A nanobody against UPF0125 protein DCS88_10350

The target was UPF0125 protein DCS88_10350 from Alphaproteobacteria, or possibly one domain of it.

Target sequence: MKVSVAYAEPKKQMVLDVDVDEGASAVVAIERSGILARIPQINLAESKIGIFGKLIKPEQVLSPGDRLEIYRPALGKPPKKDRAAKEVAAEE

Starting nanobody, numbered sequentially along the chain: QVQLVESGGGLVRPGGSLRLSCAASGSISRILVMGWYRQAPGKQRELVARIGSGGATNYADSVKGRFTISRDNAKNAVYLQMNSLKPEDTAVYYCNAQTYPGGFRSYWGQGTQVTVSS

Here is the predicted structure of the unmutated complex.
């Protein structure tokens, strides 16, 4: 079956078509697509994934024609000083 | 837990060659992608090359034609053949792997020094 895997960069989007077996999960599609090699900025440990704007689990079984999307981290960059400052203020 | 161990760094003259190796060990189910990054003093860490389990690759422009990444999925290992080395290639080279299951995780090796000097 054919699915696609997409990653949105600030200026443009990359979409890769991939053939997977029926019953394949989102993780399998991501791996088979080669997108992680092609876009070295992707860190799945810091990313959410979805289909048509709805978040899914990595184990989600895909359907033919699904477009799996890898989202950038919500903050656009690693949280650091801002989280520490908020945490300290909340304790007070 | 996954540990990445790099080897093959060293001192070499310009025009020389080195081969870096990185092996993953520990509780590993699936390695989605492996790669090499480098960091020279005073610079940010940059991509050198990445390779997916299916063989898709990406190279930094500065190393295309000189470096070759390869992967042995059965050994959970990645290699970087570095030919025609230049002083600009001097850096600490880090292995990286992204894995699943147990959540998506990213692992880094401790690095291996490559020095290209006359």
């Amino acid at each position: 079956m054919k699915v696609s895997v997409a990653y949105a960069e600030p200026k443009k989007q990359m979409v890769l078509d991939v053939d997977v077996d029926e019953g394949a999960s989102a993780v399998v599609a991501i791996e088979r697509s080669g997108i992680l090699a092609r876009i070295p900025q992707i860190n799945l440990a810091e990313s959410k994934i979805g289909i048509f704007g709805k978040l899914i689990k990595p184990e989600q079984v895909l359907s033919p024609g699904d477009r799996l999307e890898i989202y950038r981290p919500a903050l656009g960059k690693p949280p650091k000083k801002d989280r520490a400052a908020k945490e300290v203020a909340a304790e007070e | 837990q996954v540990q990445l161990v790099e080897s093959g760094g060293g001192l070499v003259r310009p025009g020389g060659s080195l081969r870096l190796s990185c092996a993953a060990s520990g509780s590993i189910s699936r390695i989605l992608v492996m790669g090499w990054y480098r960091q020279a003093p005073g610079k940010q860490r940059e991509l050198v090359a990445r390779i997916g389990s299916g063989g898709a690759t990406n190279y930094a422009d500065s190393v295309k034609g000189r470096f070759t990444i390869s992967r042995d999925n059965a050994k959970n290992a990645v290699y970087l053949q570095m030919n025609s080395l230049k002083p600009e290639d001097t850096a600490v080279y880090y292995c990286n792997a992204q894995t699943y299951p147990g959540g998506f995780r990213s692992y880094w090796g401790q690095g291996t020094q490559v020095t290209v000097s006359s």

All structures and binding effects here were computed rather than measured, and could be mistaken.

The first variant carried S106A in the binder's CDR3, where serine only grazed the target's N43 and A45. This swap tended to leave predicted binding alone, so the starting design remained the baseline. Alanine kept the same faint contacts, suggesting that the serine hydroxyl contributed little.

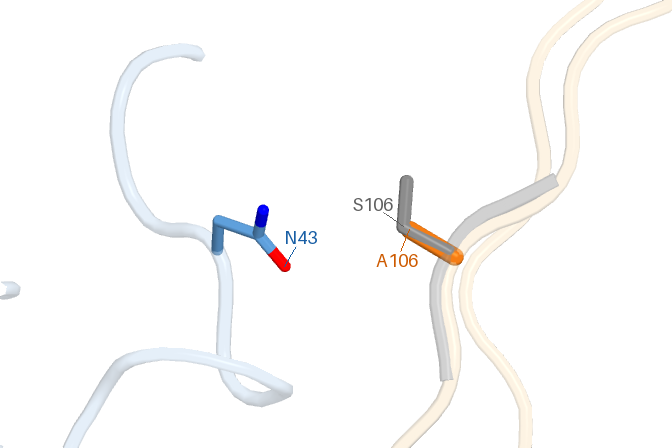
S106A is shown near target N43, with the old side chain in gray, the new one in orange and target residues in blue. Here and below, any dashes link polar atoms that lie close in one sampled model; the description keeps to bonds found in a majority of the models.

R50K changed a CDR2 arginine that hydrogen-bonded to the backbone of target L36 and lay against target P40. The variant outperformed the baseline in prediction and replaced it. Lysine still touched P40 but now bonded to its backbone, while binder N58 lost a hydrogen bond to the backbone of target A37. Since no net bonds were gained, the slimmer side chain may simply have fitted better.

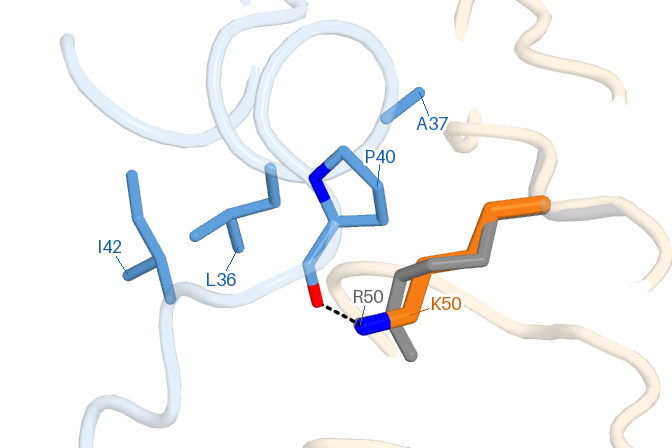
R50K is shown with target L36, A37, P40 and I42, the old binder laid onto the new pose.

G52I placed a branched side chain in CDR2, where glycine had brushed target A37. This binder was predicted to hold the target far more loosely. No reliable bound arrangement emerged. Glycine's slight contact may have marked a close approach with no room for a side chain.

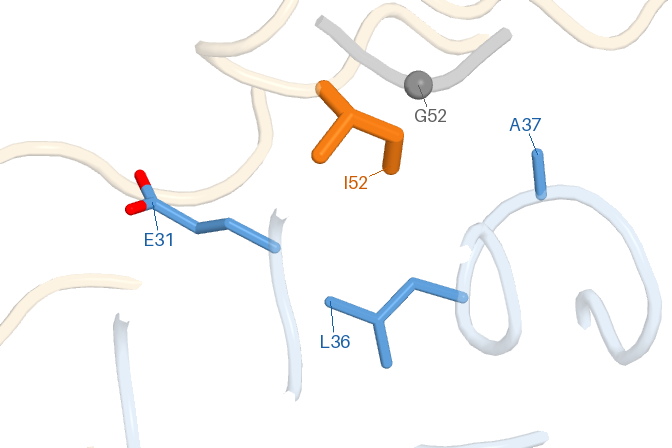
G52I is shown with target E31, L36 and A37.

G52K put a long, flexible, charged residue at the same position beside target A37. With it in place, predicted binding fell sharply. The complex could not be modelled with confidence. As lysine and isoleucine differ so much chemically, their shared bulk, or the loss of glycine's backbone freedom, was the likelier cause.

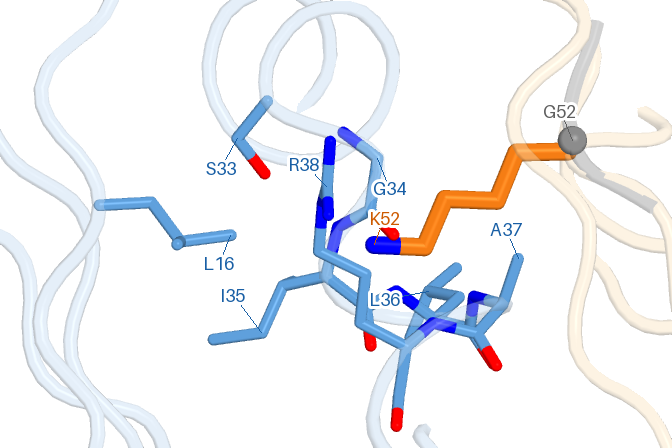
G52K is shown on the earlier design's pose, with target residues including G34, L36, A37 and R38.

V33L lengthened a CDR1 valine that rested against target L36 and A37. If this swap were made, binding would probably be severely compromised. The model found no dependable placement for the binder. Leucine is also hydrophobic, but it reaches farther and branches later, so this spot probably selected for shape as well.

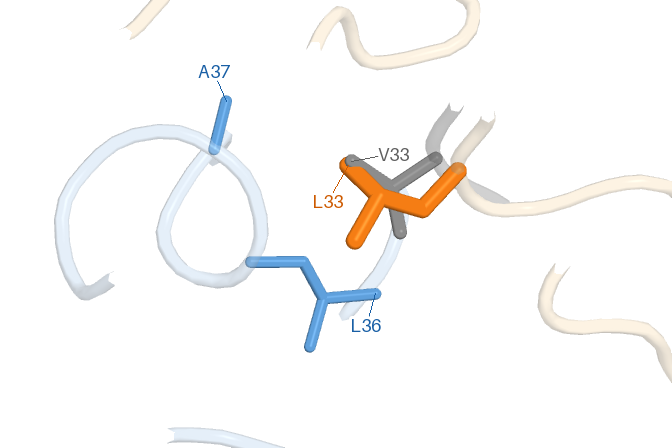
V33L is shown with target L36 and A37.

R30G removed a CDR1 arginine that lay along target E31 and formed a salt bridge with it. The swap tended to weaken predicted binding greatly. The binding mode became uncertain, plausibly because glycine supplied neither charge nor contact surface and may also have loosened the loop.

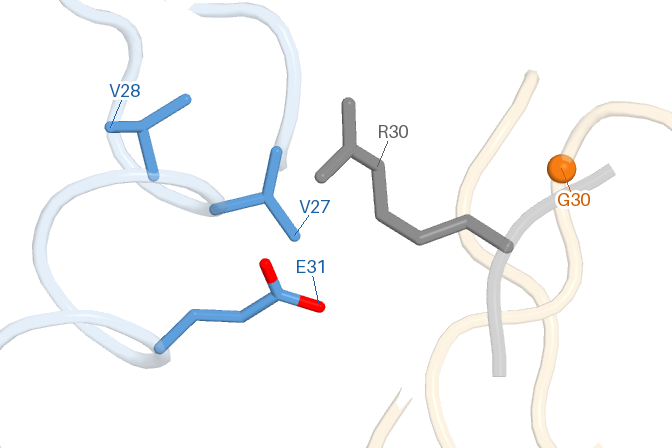
R30G is shown with target V27, V28 and E31.

G52F put an aromatic ring in place of the CDR2 glycine that skimmed target A37. The variant fell far short of the baseline in prediction. Again no convincing complex formed. Branched, charged and aromatic replacements had fared alike, strengthening the inference that this position lacked space or needed a backbone shape peculiar to glycine.

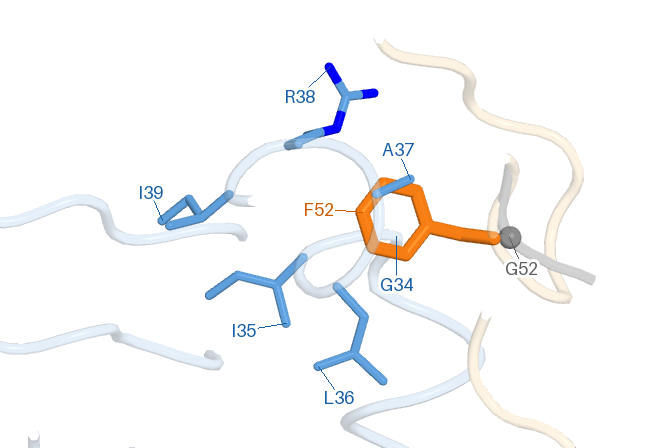
G52F is shown on the earlier design's pose, with target residues including G34, L36, A37 and R38.

One variant combined K50T, S53K and S106G. In CDR2, K50 had touched target P40 and bonded to its backbone, while S53 had touched and hydrogen-bonded to target E31. In CDR3, S106 had grazed target N43 and A45. The combination was predicted to bind far more loosely. Its position on the target was unresolved. Threonine may have been too short to reach P40, or lysine too long to replace a close serine contact despite its complementary charge, but no swap could be singled out.

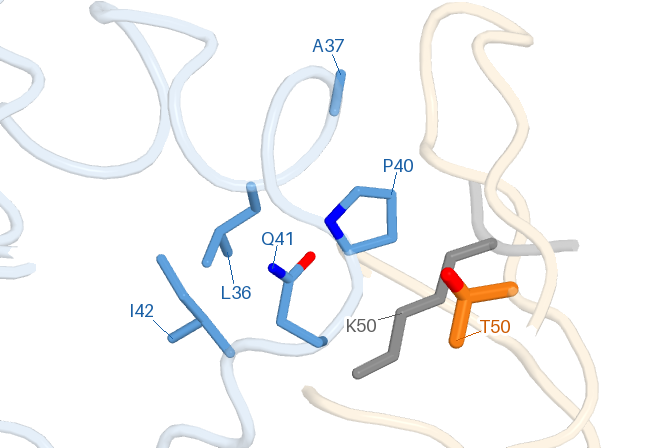
K50T is shown with target L36, A37, P40, Q41 and I42.

V33L, K50Y and R105L came together in another variant. The valine had met target L36 and A37, the lysine had engaged target P40, and the CDR3 arginine had only skirted target A45. With these swaps in place, predicted binding dropped steeply. No trustworthy complex remained. V33L had done as much alone, so the result said little about the other two.

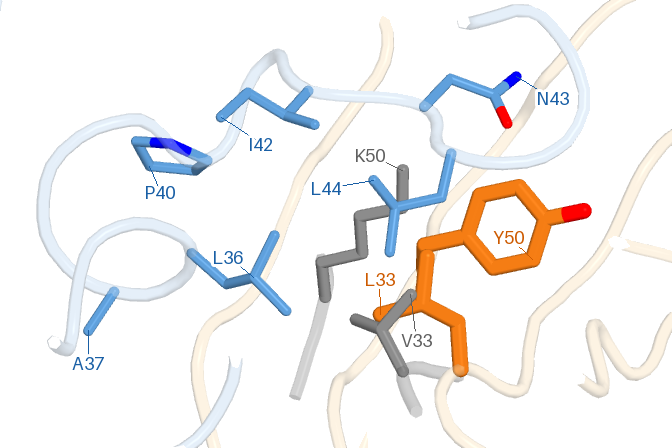
K50Y and V33L are shown with target residues including L36, A37, P40 and I42.

Q98L replaced a CDR3 glutamine that hydrogen-bonded to the backbone of target I42 and L44. Were this swap made, binding would probably be badly impaired. The model could not settle the binder in place. Leucine has roughly glutamine's size but cannot hydrogen-bond through its side chain, so it likely left those backbone groups without partners. Although I42 and L44 are hydrophobic residues, the parts they offered here were polar.

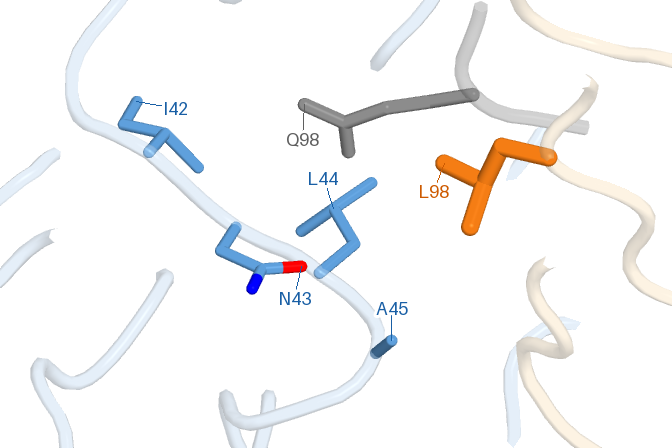
Q98L is shown with target I42, N43, L44 and A45.

P101S changed a CDR3 proline with no steady contact to the target. The swap tended to improve predicted binding and joined R50K in the baseline. Serine made no steady contact either, so contacts did not explain the gain. Releasing proline's backbone constraint may have helped the loop position binder Y100 and F104, which both lay against the target.

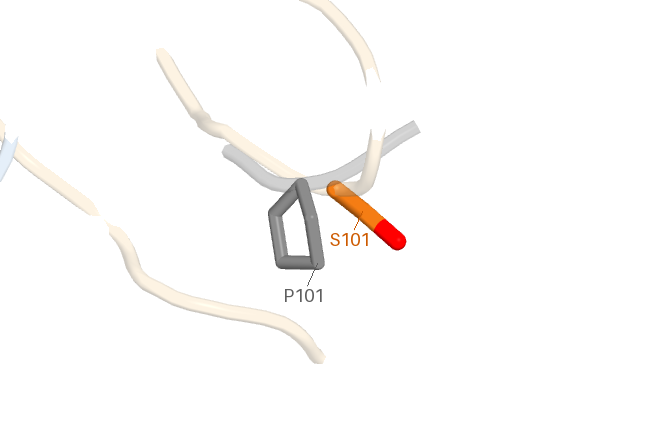
P101S is shown with no target residue close enough to be drawn.

T57V exchanged a hydroxyl for a methyl group at a CDR2 position that scarcely reached target A37. The variant roughly matched the baseline in prediction and was not carried forward. Valine, nearly identical in shape, kept the marginal contact, so polarity seemed to matter little here.

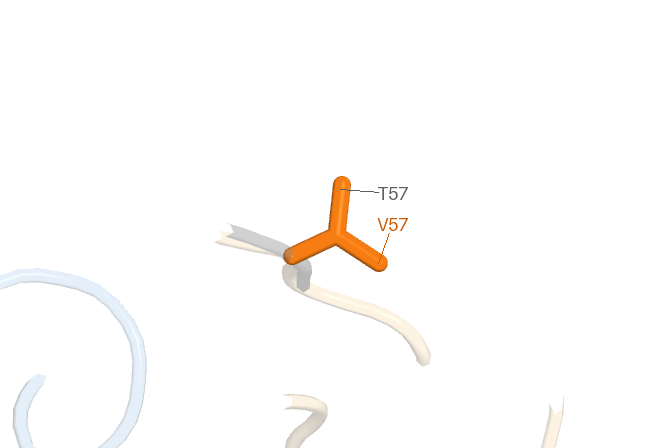
T57V is shown with the old binder laid onto the new pose and no target residue close enough to be drawn.

R30N, V33M and Q98Y together altered the salt bridge to target E31, the contact with target L36 and A37, and the bonds to the backbone of target I42 and L44. This binder was predicted to hold the target much more weakly. It had no well-defined bound position. All three sites had been sensitive to single swaps, and the lost charge or either larger side chain could have contributed.

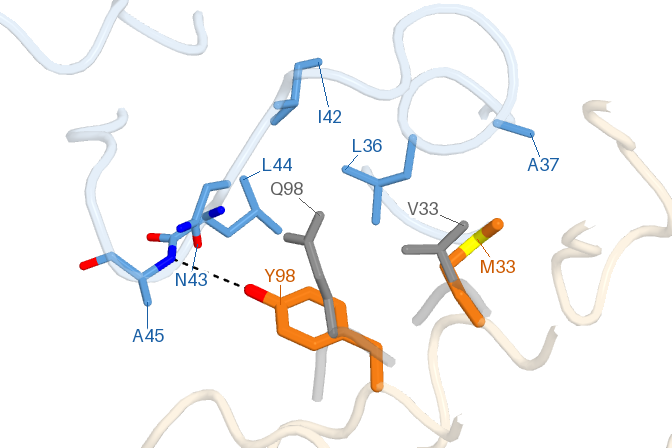
Q98Y and V33M are shown with target residues including L36, A37, I42 and L44.

R30N was then tried alone, replacing the arginine paired with target E31 by a shorter, neutral residue. With it in place, predicted binding fell. Asparagine only brushed target V27 and E31, and the salt bridge was gone. Together with R30G, this suggested that the site needed reach and positive charge, which polarity alone could not replace. The decline was milder than in the triple variant, implicating V33M, Q98Y or both in that larger loss.

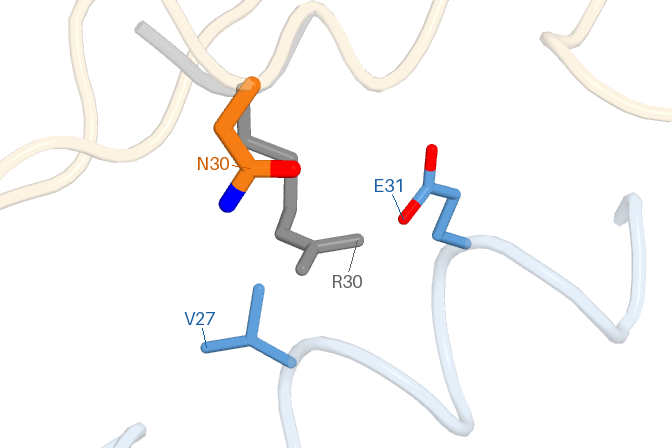
R30N is shown with target V27 and E31, the old binder laid onto the new pose.

Another variant joined L32G, V33Y and G52R. In CDR1, the leucine had nestled against target E31 and L36 and the valine against target L36 and A37, while the CDR2 glycine had grazed A37. If these swaps were made, binding would probably suffer greatly. No credible arrangement was found. The set removed one hydrophobic contact and added bulk at two apparently cramped positions, though their separate effects were unknown.

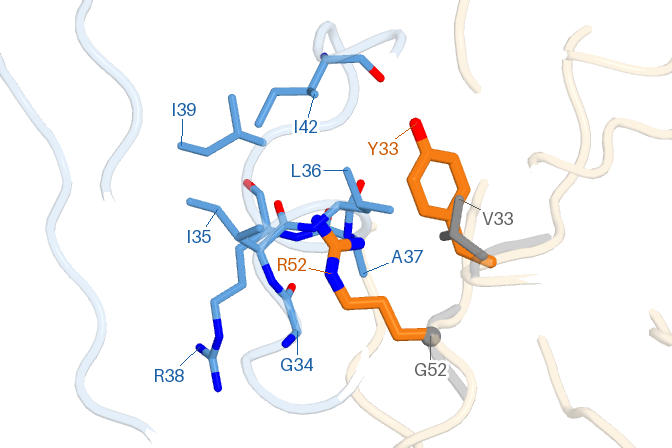
V33Y and G52R are shown on the earlier design's pose, with target residues including G34, L36, A37 and R38.

K50L put a nonpolar residue in place of the lysine that touched target P40 and bonded to its backbone. The swap tended to leave predicted binding unchanged, and the baseline kept lysine. Leucine lay against target A37 and P40 without the hydrogen bond, while binder N58 lost its contact with P40. Hydrophobic contact apparently made up the difference, so positive charge did not seem essential here.

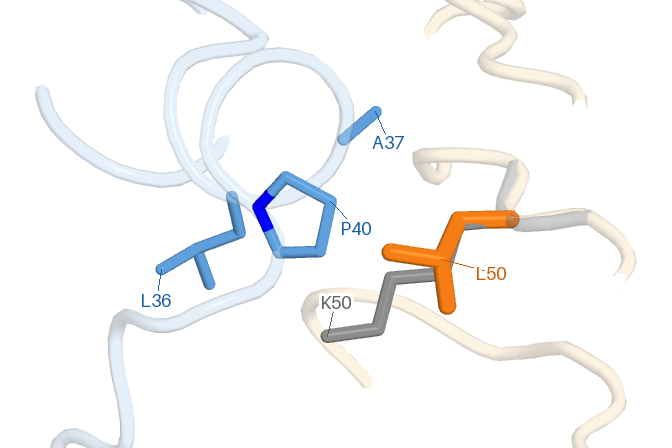
K50L is shown with target L36, A37 and P40, the old binder laid onto the new pose.

G54F, R105A and S106Q were introduced together. The CDR2 glycine had no steady target contact, R105 skirted target A45, and S106 grazed target N43 and A45. The variant surpassed the baseline in prediction, and all three swaps were kept. F54 lay against target E31 and R32, and binder A56 gained contact with target G34, while A105 and Q106 remained peripheral. An aromatic ring can cover the hydrocarbon stems of charged side chains, which made F54 a plausible contributor, but no variant isolated it.

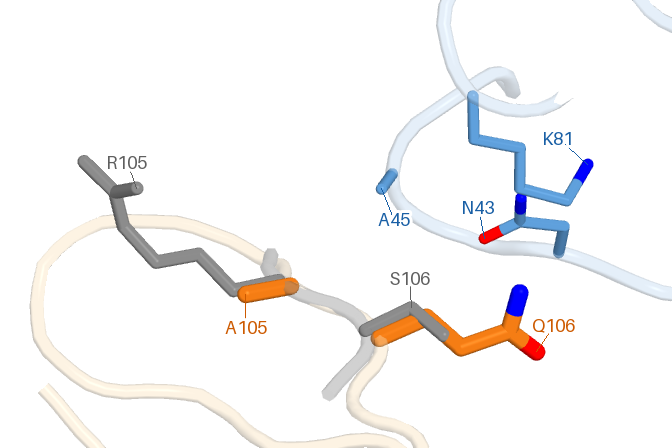
S106Q and R105A are shown with target N43, A45 and K81.

L32F enlarged the CDR1 leucine that rested on target E31 and L36. This binder was predicted to hold the target more loosely, and the baseline stood. Phenylalanine kept both contacts and added target V27, I30 and L44. Binder Q98 gained contact with target L36, while binder F104 lost target V27 and A45 and met target I49 instead. The ring may have displaced a well-seated neighbor, offsetting its own wider contact.

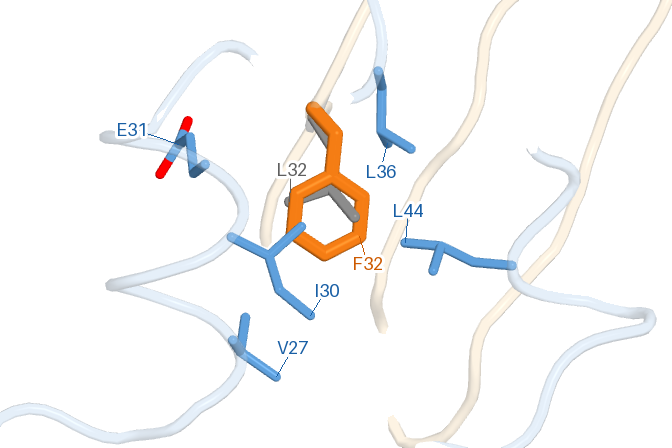
L32F is shown with target V27, I30, E31, L36 and L44.

The best design overall carried R50K, G54F, P101S, R105A and S106Q. It was predicted to bind far better than the starting nanobody, with a confidently modelled interface.

Final sequence: QVQLVESGGGLVRPGGSLRLSCAASGSISRILVMGWYRQAPGKQRELVAKIGSFGATNYADSVKGRFTISRDNAKNAVYLQMNSLKPEDTAVYYCNAQTYSGGFAQYWGQGTQVTVSS

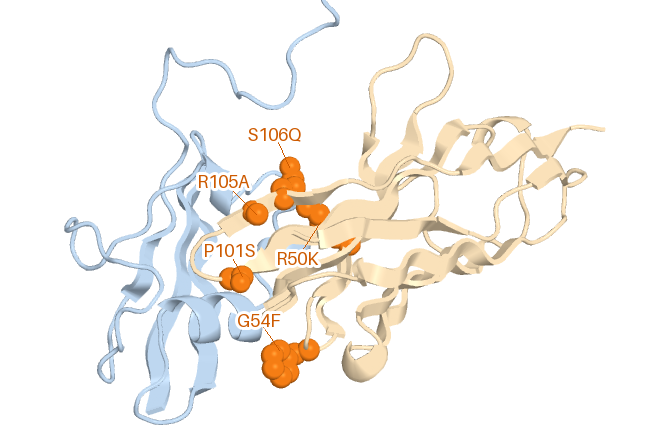
The whole final complex is shown with the target in pale blue, the binder in pale orange and side chains that differ from the start as orange spheres.

The predictions favored a binder that met target E31 with a long, positive side chain at position 30, accompanied by a hydrogen bond from S53. Around target L36 and A37, they favored modest hydrophobic residues, leucine at 32 and valine at 33, with glycine at 52. The backbone of target I42 and L44 called for a polar partner such as glutamine at 98. Beside target P40, lysine or leucine served about equally at 50.

Several binder contacts were never varied, so their preferences remained untested: framework L47 on target P40, N58 bonding to the backbone of target A37 and R38, Y100 on target V27, P58 and E59, and F104 on target V27, L44, A45 and P58. The modelled gains beyond position 50 came with serine at 101 and with the set that included phenylalanine at 54, while positions 57 and 106 tolerated conservative swaps. The predictions weighed against added bulk at 32, 33 or 52, loss of the arginine at 30, and a nonpolar side chain at 98.